The target was phage FluMu protein gp41, from Burkholderiales.

Target sequence: MPNFVGKFKKGMKIGKEVHMDYELREMTTEDMLEAEVEAPLSTPMNYKAAVAARQLVRVGSYEGPFTTGMVRKLHPVDFNELTMVGLDEVAKLGEDSSPSVETD

Starting antibody Fv: VH: QVQLQQSGPRLVRPSQTLSLTCAISGDSISSSVIELSWIRQSPSRGLEWLGRTYSDPSVPNKYAVSVESRITVNPDTSRNQFTLQLNSVTPEDTALYYCARIDHDSDEGRLNFYWGQGTLVTVSS VL: QSALTQPASVSGSPGQSITISCTGTSSDFGNSNRWHWYQQHPDKAPKVLLYEVSKRASGVSSRFSGSKSGNTASLTISGLQAEDQADYHCQSTDRDHRAVFGGGTKLTVL

Predicted starting complex, target first:
Amino acid sequence: MPNFVGKFKKGMKIGKEVHMDYELREMTTEDMLEAEVEAPLSTPMNYKAAVAARQLVRVGSYEGPFTTGMVRKLHPVDFNELTMVGLDEVAKLGEDSSPSVETD
Amino acid sequence: QVQLQQSGPRLVRPSQTLSLTCAISGDSISSSVIELSWIRQSPSRGLEWLGRTYSDPSVPNKYAVSVESRITVNPDTSRNQFTLQLNSVTPEDTALYYCARIDHDSDEGRLNFYWGQGTLVTVSS
Amino acid sequence: QSALTQPASVSGSPGQSITISCTGTSSDFGNSNRWHWYQQHPDKAPKVLLYEVSKRASGVSSRFSGSKSGNTASLTISGLQAEDQADYHCQSTDRDHRAVFGGGTKLTVL
Repeated sequence: MPNFVGKFKKGMKIGKEVHMDYELREMTTEDMLEAEVEAPLSTPMNYKAAVAARQLVRVGSYEGPFTTGMVRKLHPVDFNELTMVGLDEVAKLGEDSSPSVETD
Repeated sequence: QVQLQQSGPRLVRPSQTLSLTCAISGDSISSSVIELSWIRQSPSRGLEWLGRTYSDPSVPNKYAVSVESRITVNPDTSRNQFTLQLNSVTPEDTALYYCARIDHDSDEGRLNFYWGQGTLVTVSS
Repeated sequence: QSALTQPASVSGSPGQSITISCTGTSSDFGNSNRWHWYQQHPDKAPKVLLYEVSKRASGVSSRFSGSKSGNTASLTISGLQAEDQADYHCQSTDRDHRAVFGGGTKLTVL
């Protein structure tokens, strides 16, 4: 599966540079389980940060490593978009692999 | 500035565990993404990366496939050091062992690389 | 055998330019800018020359330059000097985020 490539609105600061382009890989079950150990599901925003940090492949020319702290420092617009993209890719993959049930 | 000082035995018997420590001195408060690794060097294999850990536990450790079943690299941030444990050594593990550090998020916008002085470890009966 | 191939030795005369190649055995090496070059004089630890393909480490002469094409990185030393005689190591990262070193290249300055 190709990675998702997107663009931050405010960017991620790494050192003194701010990077605007990002690339996410597909979420794995291992990402979810490791993130759950780091941050319980009772704190869903913290869990989302931990998962997103594991999915990041690069931002601009920076190819990792990515910490949960880097995601936690994103502007809220970028945080919400980044974590929604990660969840949306999992949802899309599940739909393609299984019959979906539509409800009104 | 940042300096790495290695310590540990220079002679280890086959089947025992090789344990090395890398102490970090100097102050680099501008970096929060600190990679800590072990590399060894031998005439037959050249430089061989063994594994790494990070000071931040949110980044998982990785190890070279060739030693993955026998190696552990651990940070000890409270003592400003990190360690290598390599189990069940054989004479093929005889090498010059280096610890190394890479700071990935320095304020200078550059990666900063640091190497220890090296420790020659002989595995012999 | 390393997944990164370097020539075992290269030689040149003072003032010449030389290039040392480092080729990955998998196209996965071509997807990353995580290519580093190290210089190692006898009885000393390696010292980084270039990181991320072409970025010079602090204090490294502009005579050292780097490039990458596909899964092959190149280190070029222009204006060769006697003190450049050393071993040169490339490093890259595989798709599983494991670092890999090349076999090393001994540079002789004649």

Every structure and outcome here reflects a model's prediction of the interface, and none was measured at the bench.

The first variant carried L:Asn33→Tyr and came out behind the starting design, our initial reference, in the prediction. (H: and L: mark the heavy and light chains, target residues have no prefix, and each chain is numbered sequentially.) In CDR-L1, L:Asn33 had rested against Glu63 and hydrogen-bonded to it through its own backbone. With tyrosine, the model could not place the antibody reliably, so a poor fit of the rigid ring was only a guess.

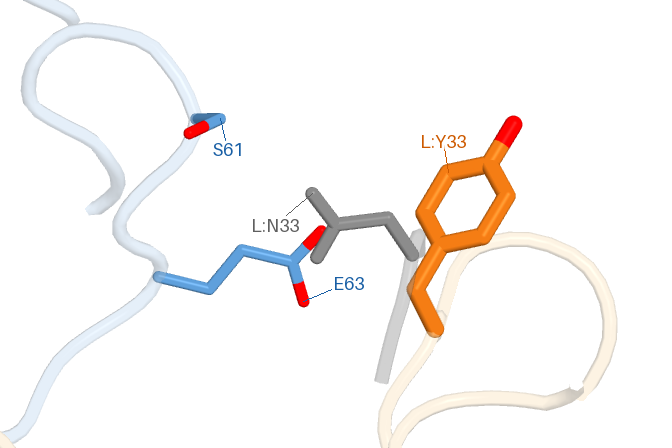
L:Asn33→Tyr near Ser61 and Glu63, with the old side chain in gray, the new one in orange and the target's residues in blue. Only one of the repeated predictions is pictured each time, with dashes for its possible hydrogen bonds; the text counts only contacts that most of the models share.

Combining H:Ser58→Asn with L:Asn33→Phe put the design far behind in silico. H:Ser58, in CDR-H2, had lain against Thr68 and hydrogen-bonded to its backbone, a close approach suited to a small hydroxyl. No dependable pose emerged, and neither substitution could be blamed alone.

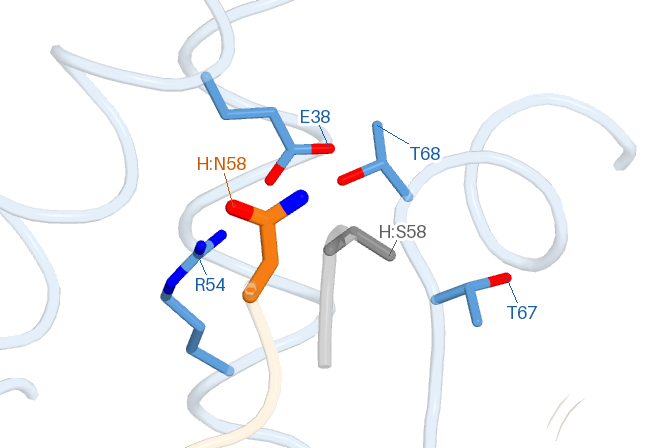
H:Ser58→Asn among Glu38, Arg54, Thr67 and Thr68 of the target.

In CDR-H3, H:His104→Leu made binding much less likely, by the model. The histidine had sat against Pro65, whereas the leucine variant's placement was uncertain. A flat ring able to form hydrogen bonds may have suited this spot better than a branched hydrocarbon.

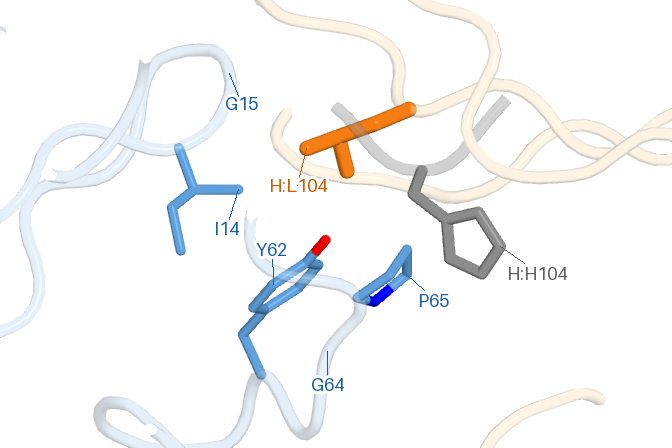
H:His104→Leu laid onto the earlier design's pose, near the target's Tyr62, Gly64 and Pro65.

With L:His97→Arg, in CDR-L3, the modelled interface improved. The histidine had made no consistent contact, but arginine hydrogen-bonded to the backbone of Leu56 and Val57. Its longer side chain probably brought donors within reach of backbone carbonyls. This variant became the reference.

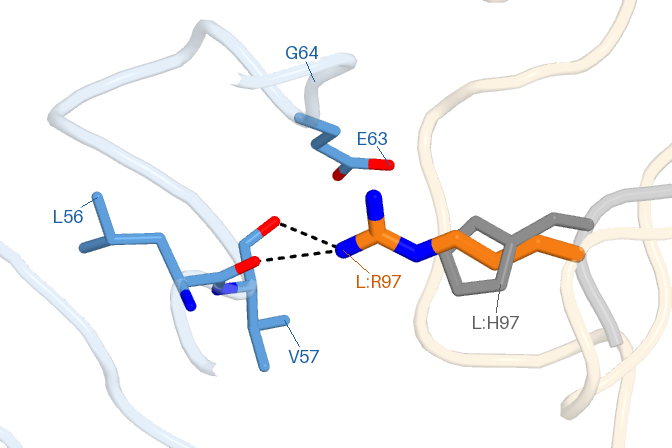
L:His97→Arg beside the target's Leu56, Val57, Glu63 and Gly64.

H:Val59→Leu underperformed heavily in silico. This CDR-H2 valine had nestled against Pro65 and Thr67, and with leucine the model settled on no clear arrangement. Both are hydrophobic, so size or shape was the likelier problem.

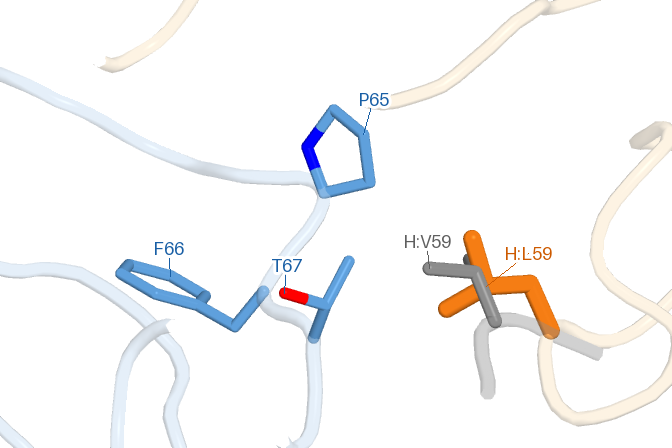
H:Val59→Leu with Pro65, Phe66 and Thr67 of the target.

Back in CDR-H3, H:Asp107→Tyr fell far behind in the prediction. The aspartate had only grazed Gly15 and Lys16, and tyrosine merely brushed Lys16. Such faint contacts did not explain the drop, although losing a negative charge near a lysine may have mattered.

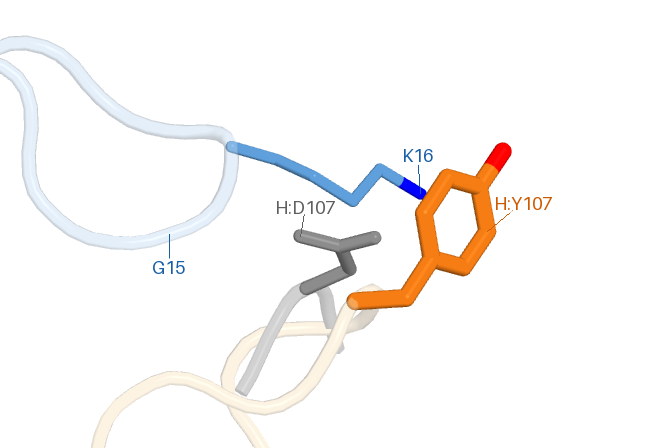
H:Asp107→Tyr next to the target's Gly15 and Lys16.

The modelled interface under H:Tyr54→Leu, in CDR-H2, deteriorated. Leucine met Pro65 as tyrosine had. Elsewhere, the backbone of H:Ser58 gained a hydrogen bond to Arg54 and H:His104 reached Tyr62, but H:Val59 came away from Pro65, a loss that perhaps outweighed the gains.

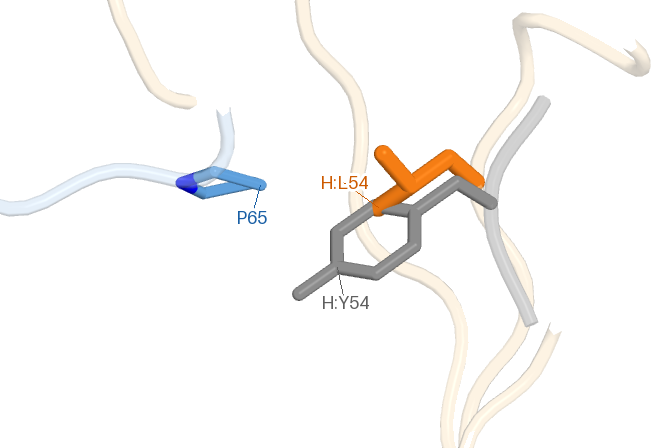
H:Tyr54→Leu beside the target's Pro65.

At the same position, H:Tyr54→Val came out ahead in the prediction and became the reference. Valine also touched Pro65, and the same contacts with Arg54 and Tyr62 appeared. This time, however, H:Val59 stayed on Pro65, and H:His104 added a hydrogen bond to the backbone of Gly64. The difference from leucine therefore seemed to lie in how the neighbours settled.

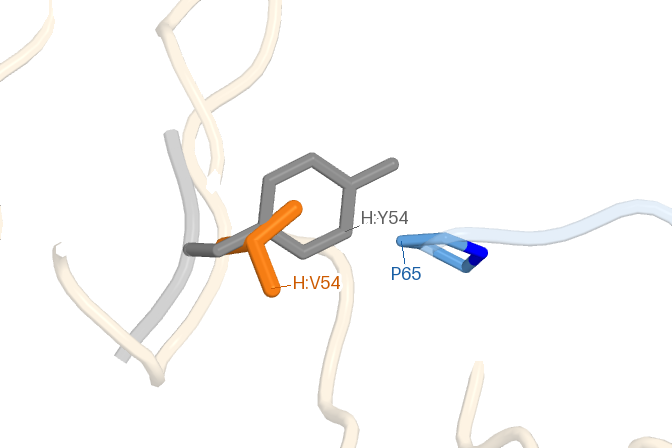
H:Tyr54→Val beside the target's Pro65.

H:Asp105→Gly, in CDR-H3, left the prediction about level, and the reference stood. Either residue only skimmed Ile14 and Gly15, suggesting that this side chain contributed little. H:Glu35 moved against Pro65, while hydrogen bonds from H:His104 to Gly64 and from L:Arg97 to the backbone of Glu63 disappeared.

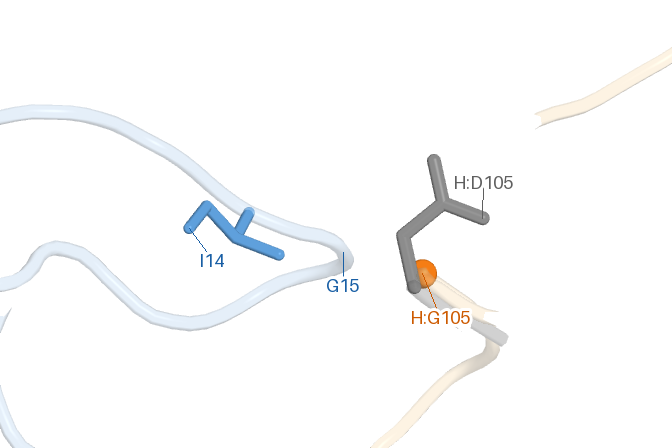
H:Asp105→Gly near Ile14 and Gly15 of the target.

The variant with H:His104→Thr was far less likely to bind, by the model. Histidine had leaned on Tyr62 and Pro65 while bonding to the backbone of Gly64, but the shorter threonine scarcely reached Tyr62. Although H:Glu35 gained contact with Pro65, the light chain lost hydrogen bonds from L:Ser32 to Glu63, L:Asn33 to Ser61 and L:Arg97 to Val57. The disturbance apparently spread across both chains.

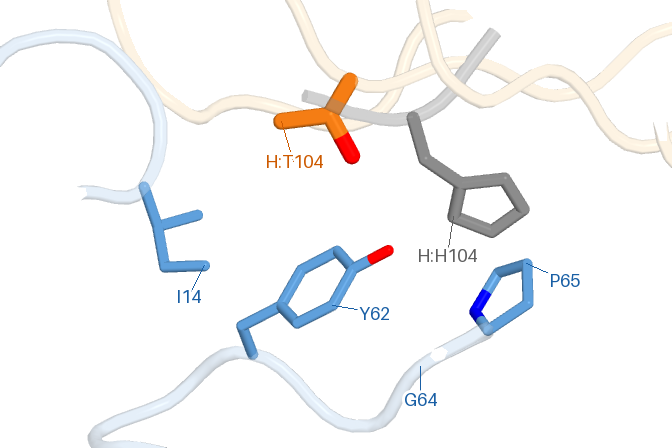
H:His104→Thr among the target's Ile14, Tyr62, Gly64 and Pro65.

Pairing H:Leu36→Trp with H:His104→Thr roughly matched the reference in silico and was not kept. Threonine had no stable target contact, nor did either residue at H:36, in CDR-H1. New contacts joined H:Glu35 to Pro65, the backbone of L:Asn31 to Arg58, and L:Arg97 to Glu63, while H:Asp107 left Lys16 and L:Arg97 lost its bond to Val57. Given how threonine had fared alone, tryptophan seemed to compensate indirectly, by a route the contacts did not settle.

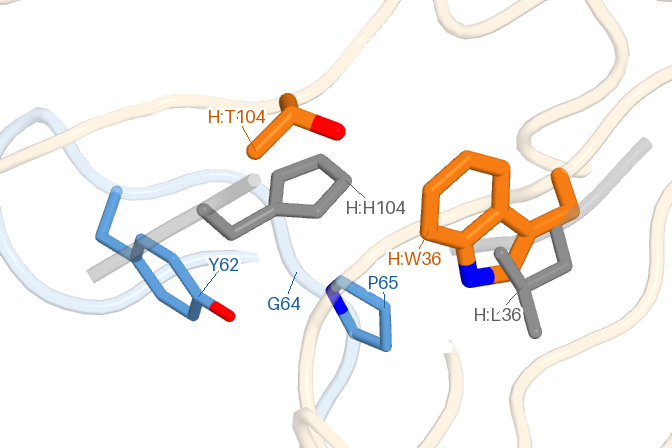
H:His104→Thr and H:Leu36→Trp, with the target's Tyr62, Gly64 and Pro65.

After H:Val59→Trp, the modelled interface deteriorated sharply. The pose shifted, and the large ring lay on Gly64 and Pro65, where valine had met Pro65 and Thr67. H:Val54 lost Pro65, and H:Ser58 traded its hydrogen bonds with Arg54 and Thr68 for one to the backbone of Phe66 and simple contact with Arg54. A new backbone bond between H:Ser106 and Gly15 did not make up the difference. As with leucine, H:59 appeared to lack room for more than valine.

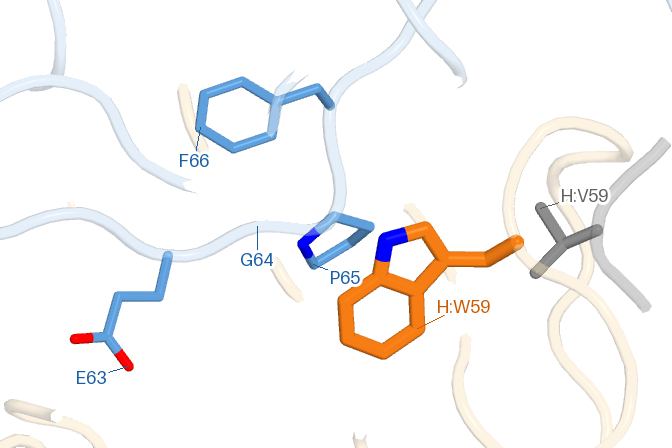
H:Val59→Trp near the target's Gly64, Pro65 and Phe66, with the old binder laid onto the new pose.

Together, H:Val33→Ile and H:His104→Thr trailed the reference by a wide margin in the prediction. The CDR-H1 isoleucine kept Pro65 and extended to Met70, and H:Glu35 also met Pro65. Threonine again held no lasting contact, and H:Ser58 no longer rested on Thr68. The outcome resembled that of threonine alone, leaving isoleucine's own effect unknown.

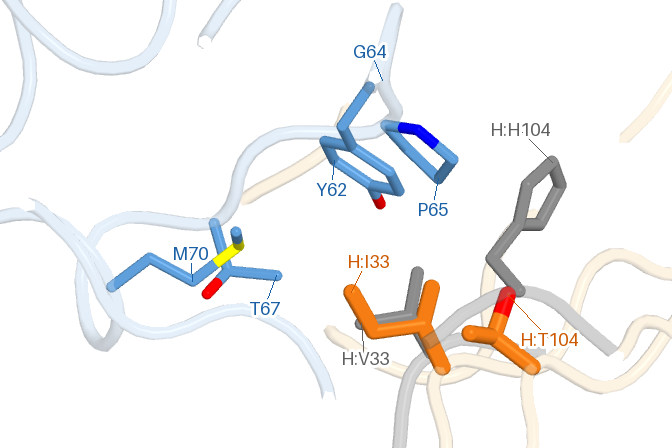
H:Val33→Ile and H:His104→Thr around the target's Tyr62, Pro65, Thr67 and Met70.

L:Asn33→Arg was about as likely to bind as the reference, by the model, so asparagine stayed. Arginine gave up the hydrogen bond to the backbone of Ser61 and the close packing with Glu63, but its own backbone still bonded to Glu63. That main-chain bond may have been what counted, with a flexible side chain accommodated more easily than an aromatic one.

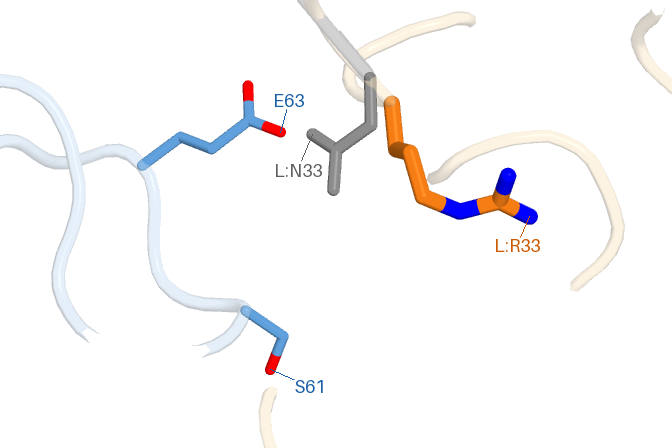
L:Asn33→Arg near Ser61 and Glu63 of the target.

A variant combining H:Ser106→Leu and L:Arg97→Lys outperformed the reference in silico and replaced it. In CDR-H3, serine had hardly reached Gly15, whereas leucine settled against Ile14 and Tyr62, natural partners for a hydrophobic side chain. Lysine kept arginine's hydrogen bonds to the backbone of Val57 and Glu63 and also lay along Val57.

Around them, H:Glu35 met Pro65 and H:Pro60 met Arg54, while H:Ser58 lost its bond to Arg54 and H:His104 let go of Tyr62 and Gly64. Added hydrophobic contact was a plausible reason for the gain, but neither substitution was tested alone.

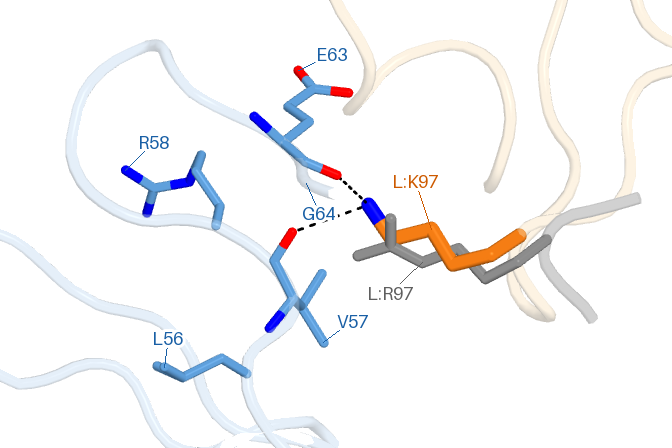
L:Arg97→Lys among the target's Leu56, Val57, Arg58, Glu63 and Gly64.

The reversal H:Val54→Tyr made little difference to the prediction, and valine was retained. Both residues touched Pro65. H:Val33 gained Thr67, and H:Leu106 gained Met70 and a backbone hydrogen bond with Gly15, while packing was lost between H:Glu35 and Pro65, H:Asp107 and Lys16, and L:Lys97 and Val57. Valine's earlier advantage thus seemed to depend on the surrounding sequence.

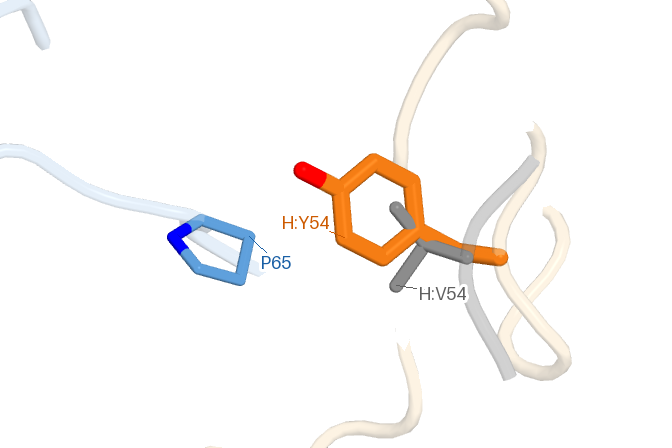
H:Val54→Tyr beside the target's Pro65.

In CDR-H1, H:Glu35→Arg came out far behind in the prediction and was set aside. Arginine touched Pro65 as glutamate had, and H:His104 regained Tyr62, so the contacts offered no explanation. The reversed charge or extra bulk might have been responsible.

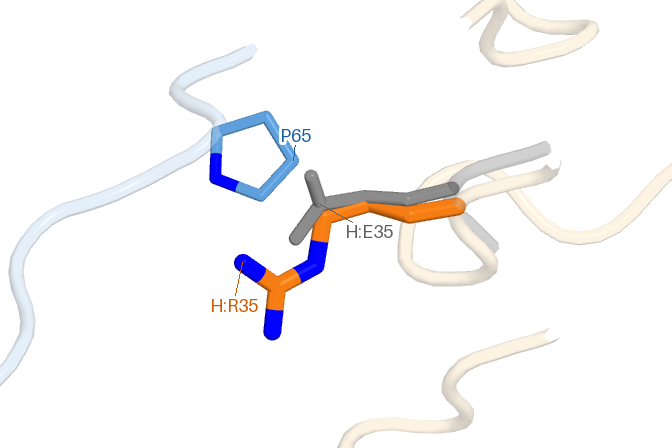
H:Glu35→Arg beside the target's Pro65.

The best design overall carried H:Tyr54→Val, H:Ser106→Leu and L:His97→Lys. It came out far ahead of the start in the prediction, with a confidently modelled interface.

Final sequence: VH: QVQLQQSGPRLVRPSQTLSLTCAISGDSISSSVIELSWIRQSPSRGLEWLGRTVSDPSVPNKYAVSVESRITVNPDTSRNQFTLQLNSVTPEDTALYYCARIDHDLDEGRLNFYWGQGTLVTVSS VL: QSALTQPASVSGSPGQSITISCTGTSSDFGNSNRWHWYQQHPDKAPKVLLYEVSKRASGVSSRFSGSKSGNTASLTISGLQAEDQADYHCQSTDRDKRAVFGGGTKLTVL

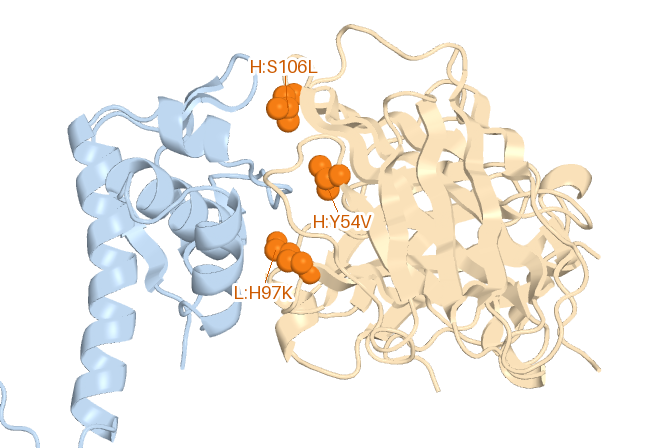
The whole final complex, with the target in pale blue, the antibody in pale orange and the side chains that differ from the start as orange spheres.

What did this target want from a binder? The predictions favored a close fit around its loop from Ser61 to Thr67. Pro65 was the centre, surrounded by H:Val33, H:Glu35, H:Val54, H:Val59 and H:His104. They favored compact valine at H:59, histidine at H:104, and valine at H:54, where tyrosine did as well in the final setting. Beside these, H:Asp56 lay on Thr67 and the small, polar H:Ser58 bonded to the backbone of Thr68.

On the light chain, L:Ser32, L:Asn33 and L:Arg34 gathered around Glu63, and the model preferred a long, basic hydrogen-bond donor at L:97 to reach the target's backbone. The best design paired this with a hydrophobic H:106 against Ile14 and Tyr62, and kept an acidic H:107 near Lys16.

The predictions argued against aromatic rings at L:33, larger side chains at H:59, leucine at H:54, tyrosine at H:107 and arginine at H:35. They also disfavored replacing H:His104, a loss tolerated only when threonine came with H:Trp36.